Biochemist: The target is lactoylglutathione lyase from Lachnospiraceae: MCGEYEIMQTEYMGAPAPEANSLLAFFDVGPGLQLELIQPNEASSTWRNYLNEHGEGIHHVAFNIQGMKMPEAVKRCEEFGMTLEQKGEYGDASGRYVYMNAYKDLKCIIELLESDK

The starting minibinder is: MEEARRRVLEAAKAFRDAVRRGEVTEEVPERLAETIEQFKEEIIEFLRKLGSEDLAELVERSDQFRVAVVFD

Structural biologist: Every structure and binding effect here is computed, not measured.

Biochemist: With that binder as the template, what do L9->G, F15->N and A68->L do? On the target, L9 touches G57, F15 touches F27 and L35, and A68, in the binder's strand, meets E36, I38 and H60.

Structural biologist: Predicted binding is weaker. L68 adds side-chain contact with target H59, but G9 loses its contact and N15 loses target L35. Stripping nonpolar surface from the first helix may be the cost.

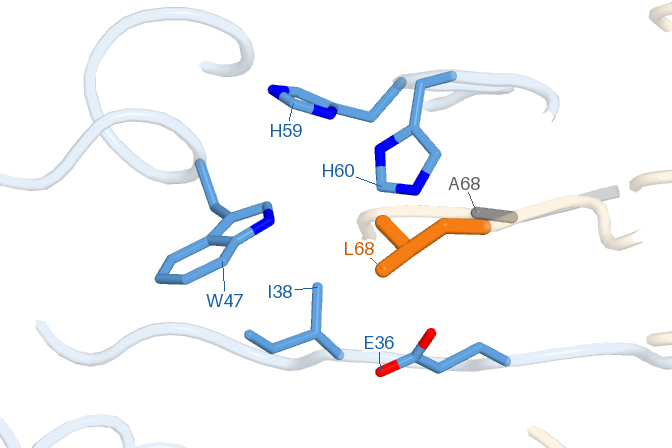
A68->L near target E36, I38 and H60, with the old side chain gray, the new one orange and target residues blue. Each close-up shows one of several predicted models, with close polar atoms joined by dashes; the text counts only contacts that most of the models share.

Biochemist: What about F15->M, A33->V and F46->Y? In the second helix, A33 touches target V29, and F46 lies against target D105 and L106.

Structural biologist: Predicted binding is about the same. All three keep their partners, suggesting that these sites accept other largely nonpolar side chains.

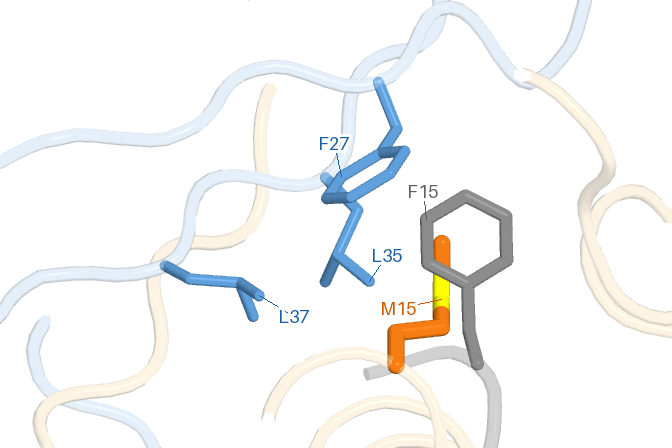
F15->M beside target F27 and L35.

Biochemist: And F46->W, R66->Q and A68->N? R66, in the strand, forms salt bridges with target E36 and E111.

Structural biologist: There is little change in predicted binding. Q66 loses both bridges, while N68 hydrogen-bonds to target E36 and W47, and W46 reaches target M82. Gains may offset losses.

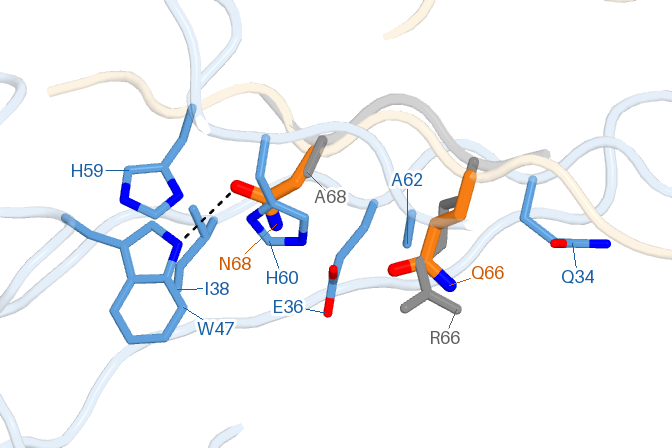
R66->Q and A68->N near target Q34, E36 and W47.

Biochemist: How do R5->S, L9->H and L32->M fare? R5 rests against target I58 and K107, L9 against G57, and L32 against V29 and L35.

Structural biologist: This mutant is predicted to bind more weakly. M32 keeps its partners and H9 adds target E56, but S5 hardly reaches target I58. Losing arginine's long side chain is a plausible cause, though it isn't tested alone.

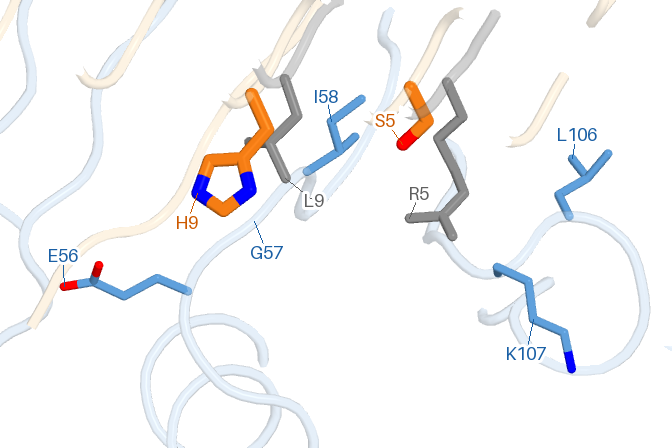
L9->H and R5->S near target E56, G57, I58 and K107.

Biochemist: Take the loop mutations S52->A, S62->A and D63->S. S52 touches target F80, S62 hydrogen-bonds to the backbone of target N64, and D63 only grazes the target.

Structural biologist: Predicted binding holds level. A52 keeps its partner, A62 trades its hydrogen bond for contact with target F63, and S63 bonds to target N64, perhaps compensating.

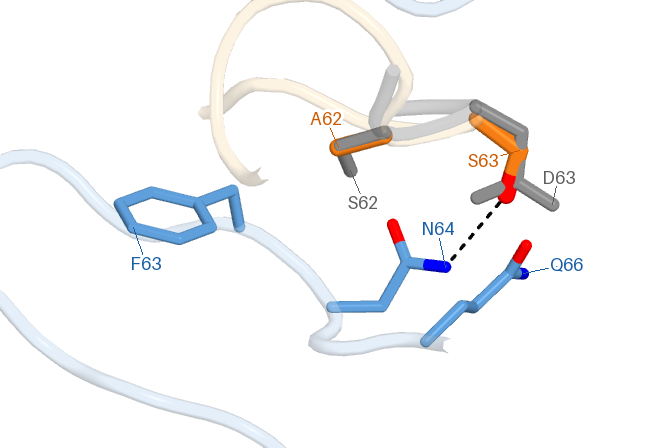
D63->S and S62->A beside target F63 and N64.

Biochemist: What of S52->I, L58->Y and A68->Q? L58, in the third helix, sits among target F63, I65 and M68.

Structural biologist: The mutant roughly matches the template in predicted binding. I52 and Y58 keep their partners, and Q68 hydrogen-bonds to target E36, W47, H59 and H60. Those bonds may only repay the cost of taking an amide out of water.

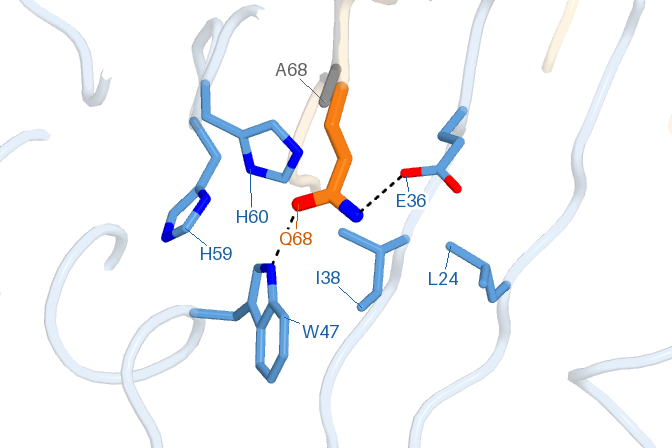
A68->Q among target E36, W47, H59 and H60.

Biochemist: And V8->A, L58->M and F65->L? V8 touches target I58, and F65, at the strand's start, touches target V61.

Structural biologist: They weaken predicted binding. A8 scarcely reaches target I58, M58 loses target I65, and L65 shifts to target F63 while keeping its backbone bonds. Looser hydrophobic packing is the likely reason.

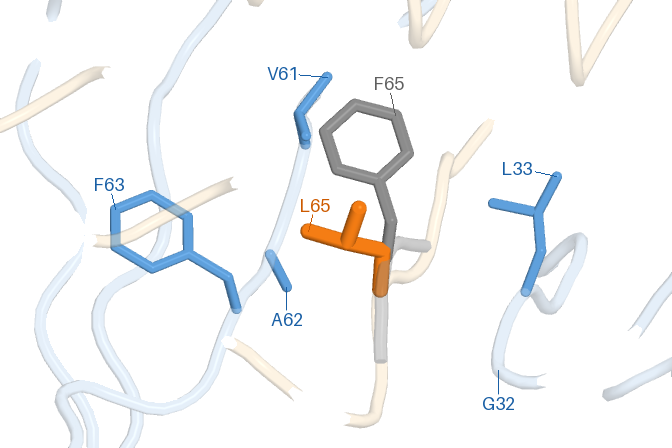
F65->L near target V61 and F63.

Biochemist: What happens with A12->Q, V59->D and D63->E? A12 meets target L35, and V59 meets target F63.

Structural biologist: Binding is predicted to be weaker. Q12 keeps its partner and E63 stays peripheral, but D59 nearly loses target F63. A carboxylate probably suits that nonpolar patch poorly.

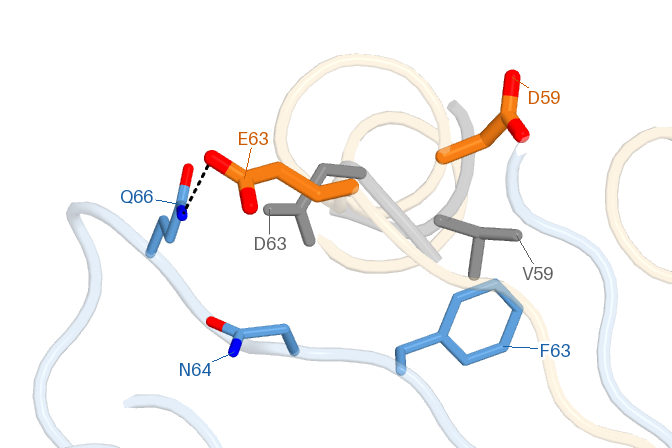
D63->E and V59->D near target F63, N64 and Q66.

Biochemist: Consider F15->V, S62->T and R66->L, replacing the ring against target F27 and L35, the serine bonded to target N64, and the bridging arginine.

Structural biologist: Predicted binding hardly moves. V15 loses target L35, while T62 keeps its bond and adds target F63. L66 still lies along target F26, Q34, E36 and A62, so the salt bridges appear dispensable.

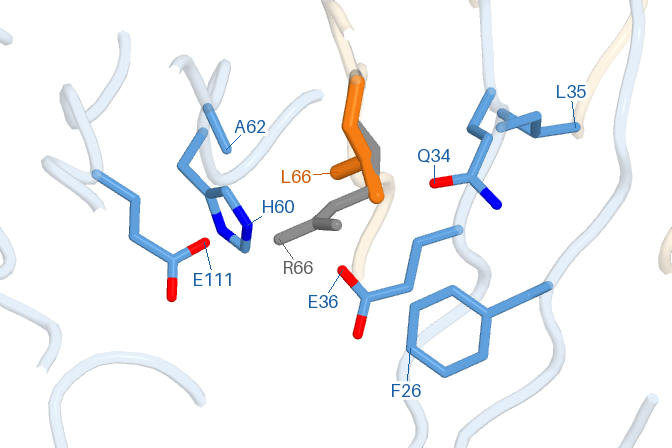
R66->L among target F26, Q34, E36 and E111.

Biochemist: What about R16->H, L58->F and R66->K? R16 touches target L37 and forms a salt bridge with target E56.

Structural biologist: Again, predicted binding is similar. H16 loses that bridge, F58 keeps the leucine's partners, and K66 still pairs with target E36 and E111, as its positive charge would suggest.

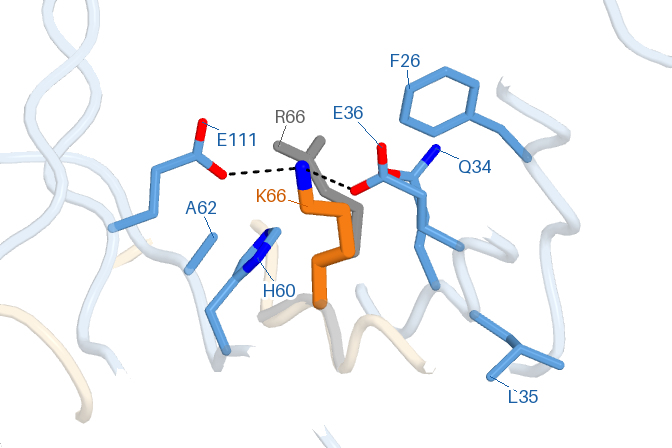
R66->K near target E36 and E111.

Biochemist: And F15->Y, F39->W and S62->N? F39, in the second helix, leans on target V61.

Structural biologist: No real difference appears in predicted binding. On the target, Y15 adds V29, W39 adds I58 and C108, and N62 adds F63. The contacts don't explain why this brings no gain.

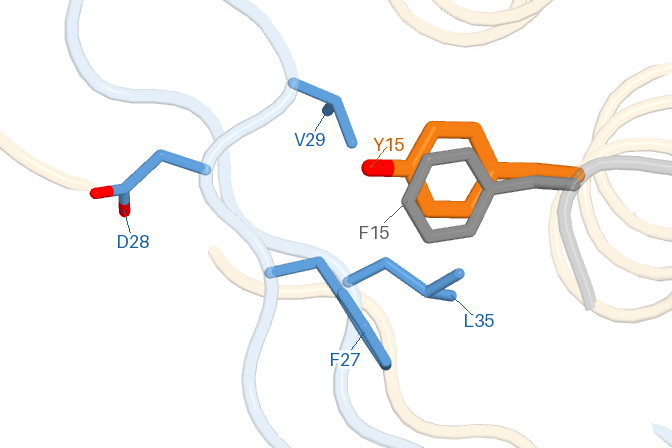
F15->Y beside target F27, V29 and L35.

Biochemist: How about L58->I, Q64->M and F71->L? Q64 hydrogen-bonds to target Q34, and F71 covers target L37, I38, Q39 and E56.

Structural biologist: Predicted binding stays about level. I58 keeps its partners, M64 touches target Q34 without the bond, and L71 retains only target E56 and its backbone bond to target I38. That bond may matter more than the ring.

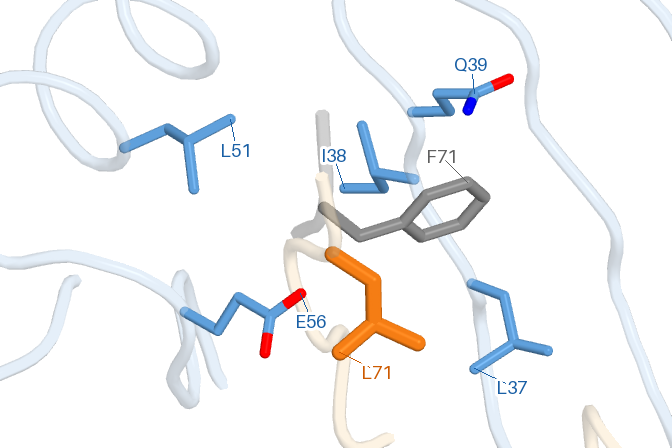
F71->L near target L37, I38, Q39 and E56.

Biochemist: What do F39->Y, Q64->N and D72->Q do? The terminal D72 forms a salt bridge with target R48 and touches target L51.

Structural biologist: Predicted binding is stronger, and this mutant becomes the template. Y39 spans target I58 and V61, binder N64 both bonds to and rests against target Q34, and Q72 loses the bridge but adds contact with target E56. A closer fit may explain it, though no single mutation can take the credit.

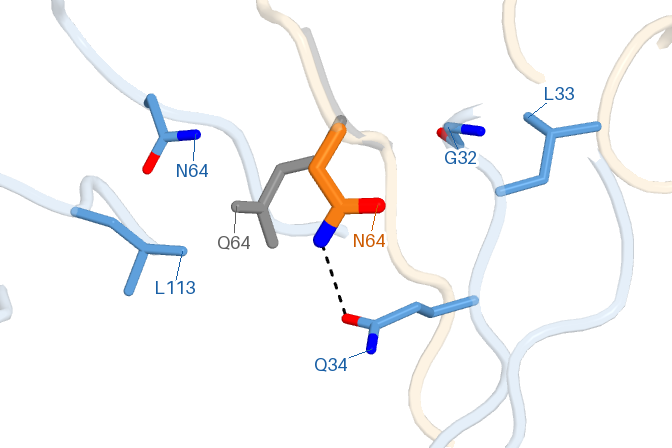
Binder Q64->N near target Q34 and N64.

Biochemist: And M1->Y, R5->Q and V69->I? M1 grazes target L106, R5 touches target I58 and K107, and V69, in the strand, lies against target G57.

Structural biologist: Predicted binding is far weaker. Yet Y1 engages target L106, Q5 keeps its hydrogen bonds while losing packing against target K107, and I69 adds target I58. Crowding at position 69 or losing the arginine might contribute, but the contacts don't explain so large a drop.

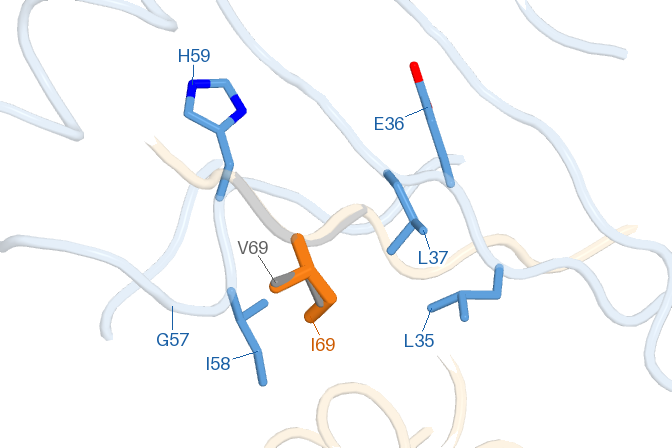
V69->I near target G57 and I58.

Biochemist: What if P29->H joins S52->A and S62->A? P29 only brushes target V29, and the serines meet target F80 and N64.

Structural biologist: Together they strengthen predicted binding, and all three enter the template. H29 settles against target V29, A52 against F80 and A62 against F63. The alanines brought no gain earlier, which points toward H29, but the template and accompanying mutation differed then.

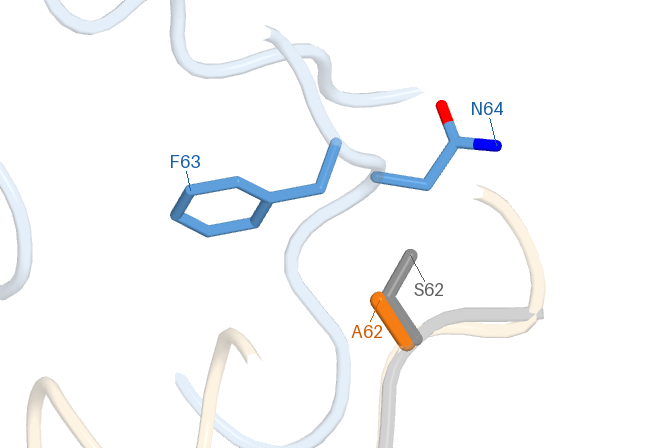
S62->A beside target F63 and N64.

Biochemist: What about E23->D, E37->R and I44->V? E37 skims target L33, and the others have no lasting target contact.

Structural biologist: Predicted binding is essentially unchanged. The replacements remain just as peripheral, which is probably why.

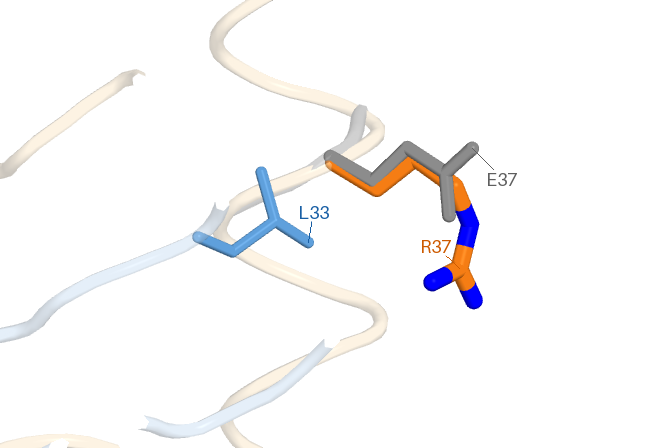
E37->R near target L33.

Biochemist: And A68->Q, V70->P and Q72->E? V70 nestles among target I38, P40, Y50, L51 and H59, with a backbone bond to target G57, while Q72 touches target L51.

Structural biologist: The result is weaker predicted binding. Q68 gains hydrogen bonds and E72 pairs with target R48, but P70 keeps only target L51 and H59. Proline lacks an amide hydrogen, so the lost backbone bond is a likely cause.

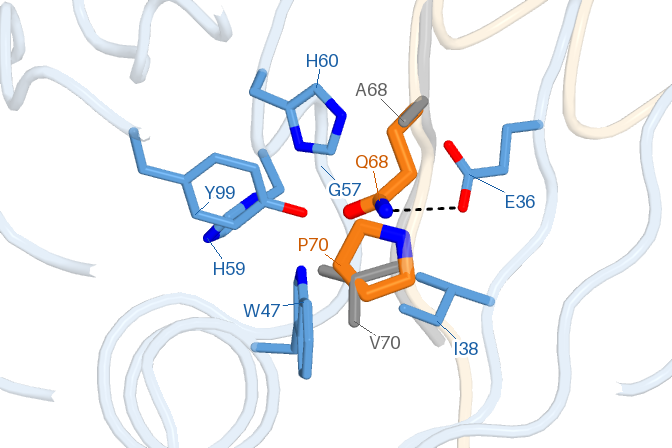
A68->Q and V70->P near target E36, I38, G57 and H59.

Biochemist: How do I36->Q, E37->R and L47->F fare? I36 touches target L33, and L47 just reaches target M82.

Structural biologist: Predicted binding remains much the same. Q36 bonds to the backbone of target Q34, R37 meets target L33, and F47 meets target M82. Losses elsewhere, including binder V8's contact with target I58, may cancel these gains.

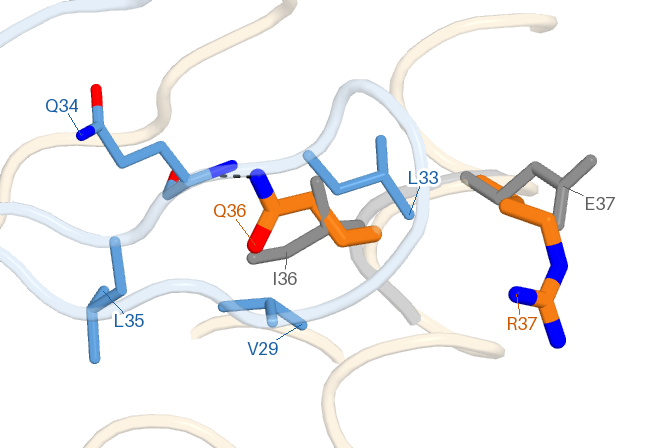
I36->Q and E37->R near target L33 and Q34.

Biochemist: Which design is best overall?

Structural biologist: The template carrying P29->H, F39->Y, S52->A, S62->A, Q64->N and D72->Q. Its modelled interface is confident, and its predicted binding is far stronger than the starting design's: MEEARRRVLEAAKAFRDAVRRGEVTEEVHERLAETIEQYKEEIIEFLRKLGAEDLAELVERADNFRVAVVFQ

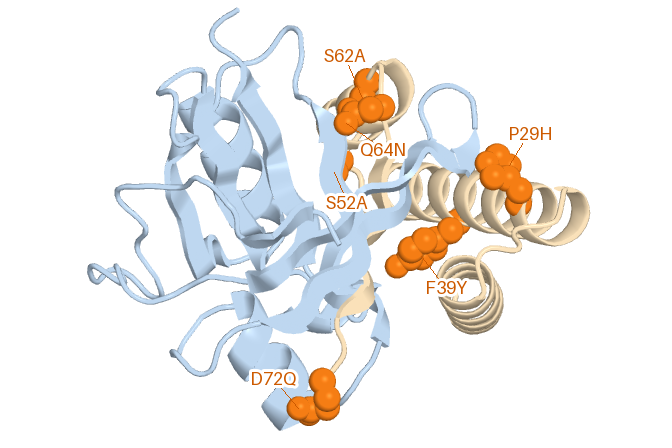
The final complex, with the target pale blue, the binder pale orange and the mutated side chains as orange spheres.

Biochemist: So what does this target want from a binder?

Structural biologist: The predictions favor a binder strand at positions 65 to 70 whose backbone pairs with target G32 to I38 on one side and G57 to A62 on the other. They favor keeping F65, V69 and V70, whereas position 66 tolerates losing its charge and 68 can accept an amide.

Around the strand, they favor nonpolar binder side chains: 15 and 32 against target F27, V29 and L35, 8 and 39 against target I58 and V61, and 58 and 59 against target F63, I65 and M68. Binder R5 is worth keeping, as are the sets Y39, N64 and Q72, and H29, A52 and A62.

They argue against proline in the strand, a charge at 59 and shrinking 5, 8 or 9, although each warning comes from combined mutations. Extra hydrogen bonds or salt bridges don't reliably strengthen predicted binding.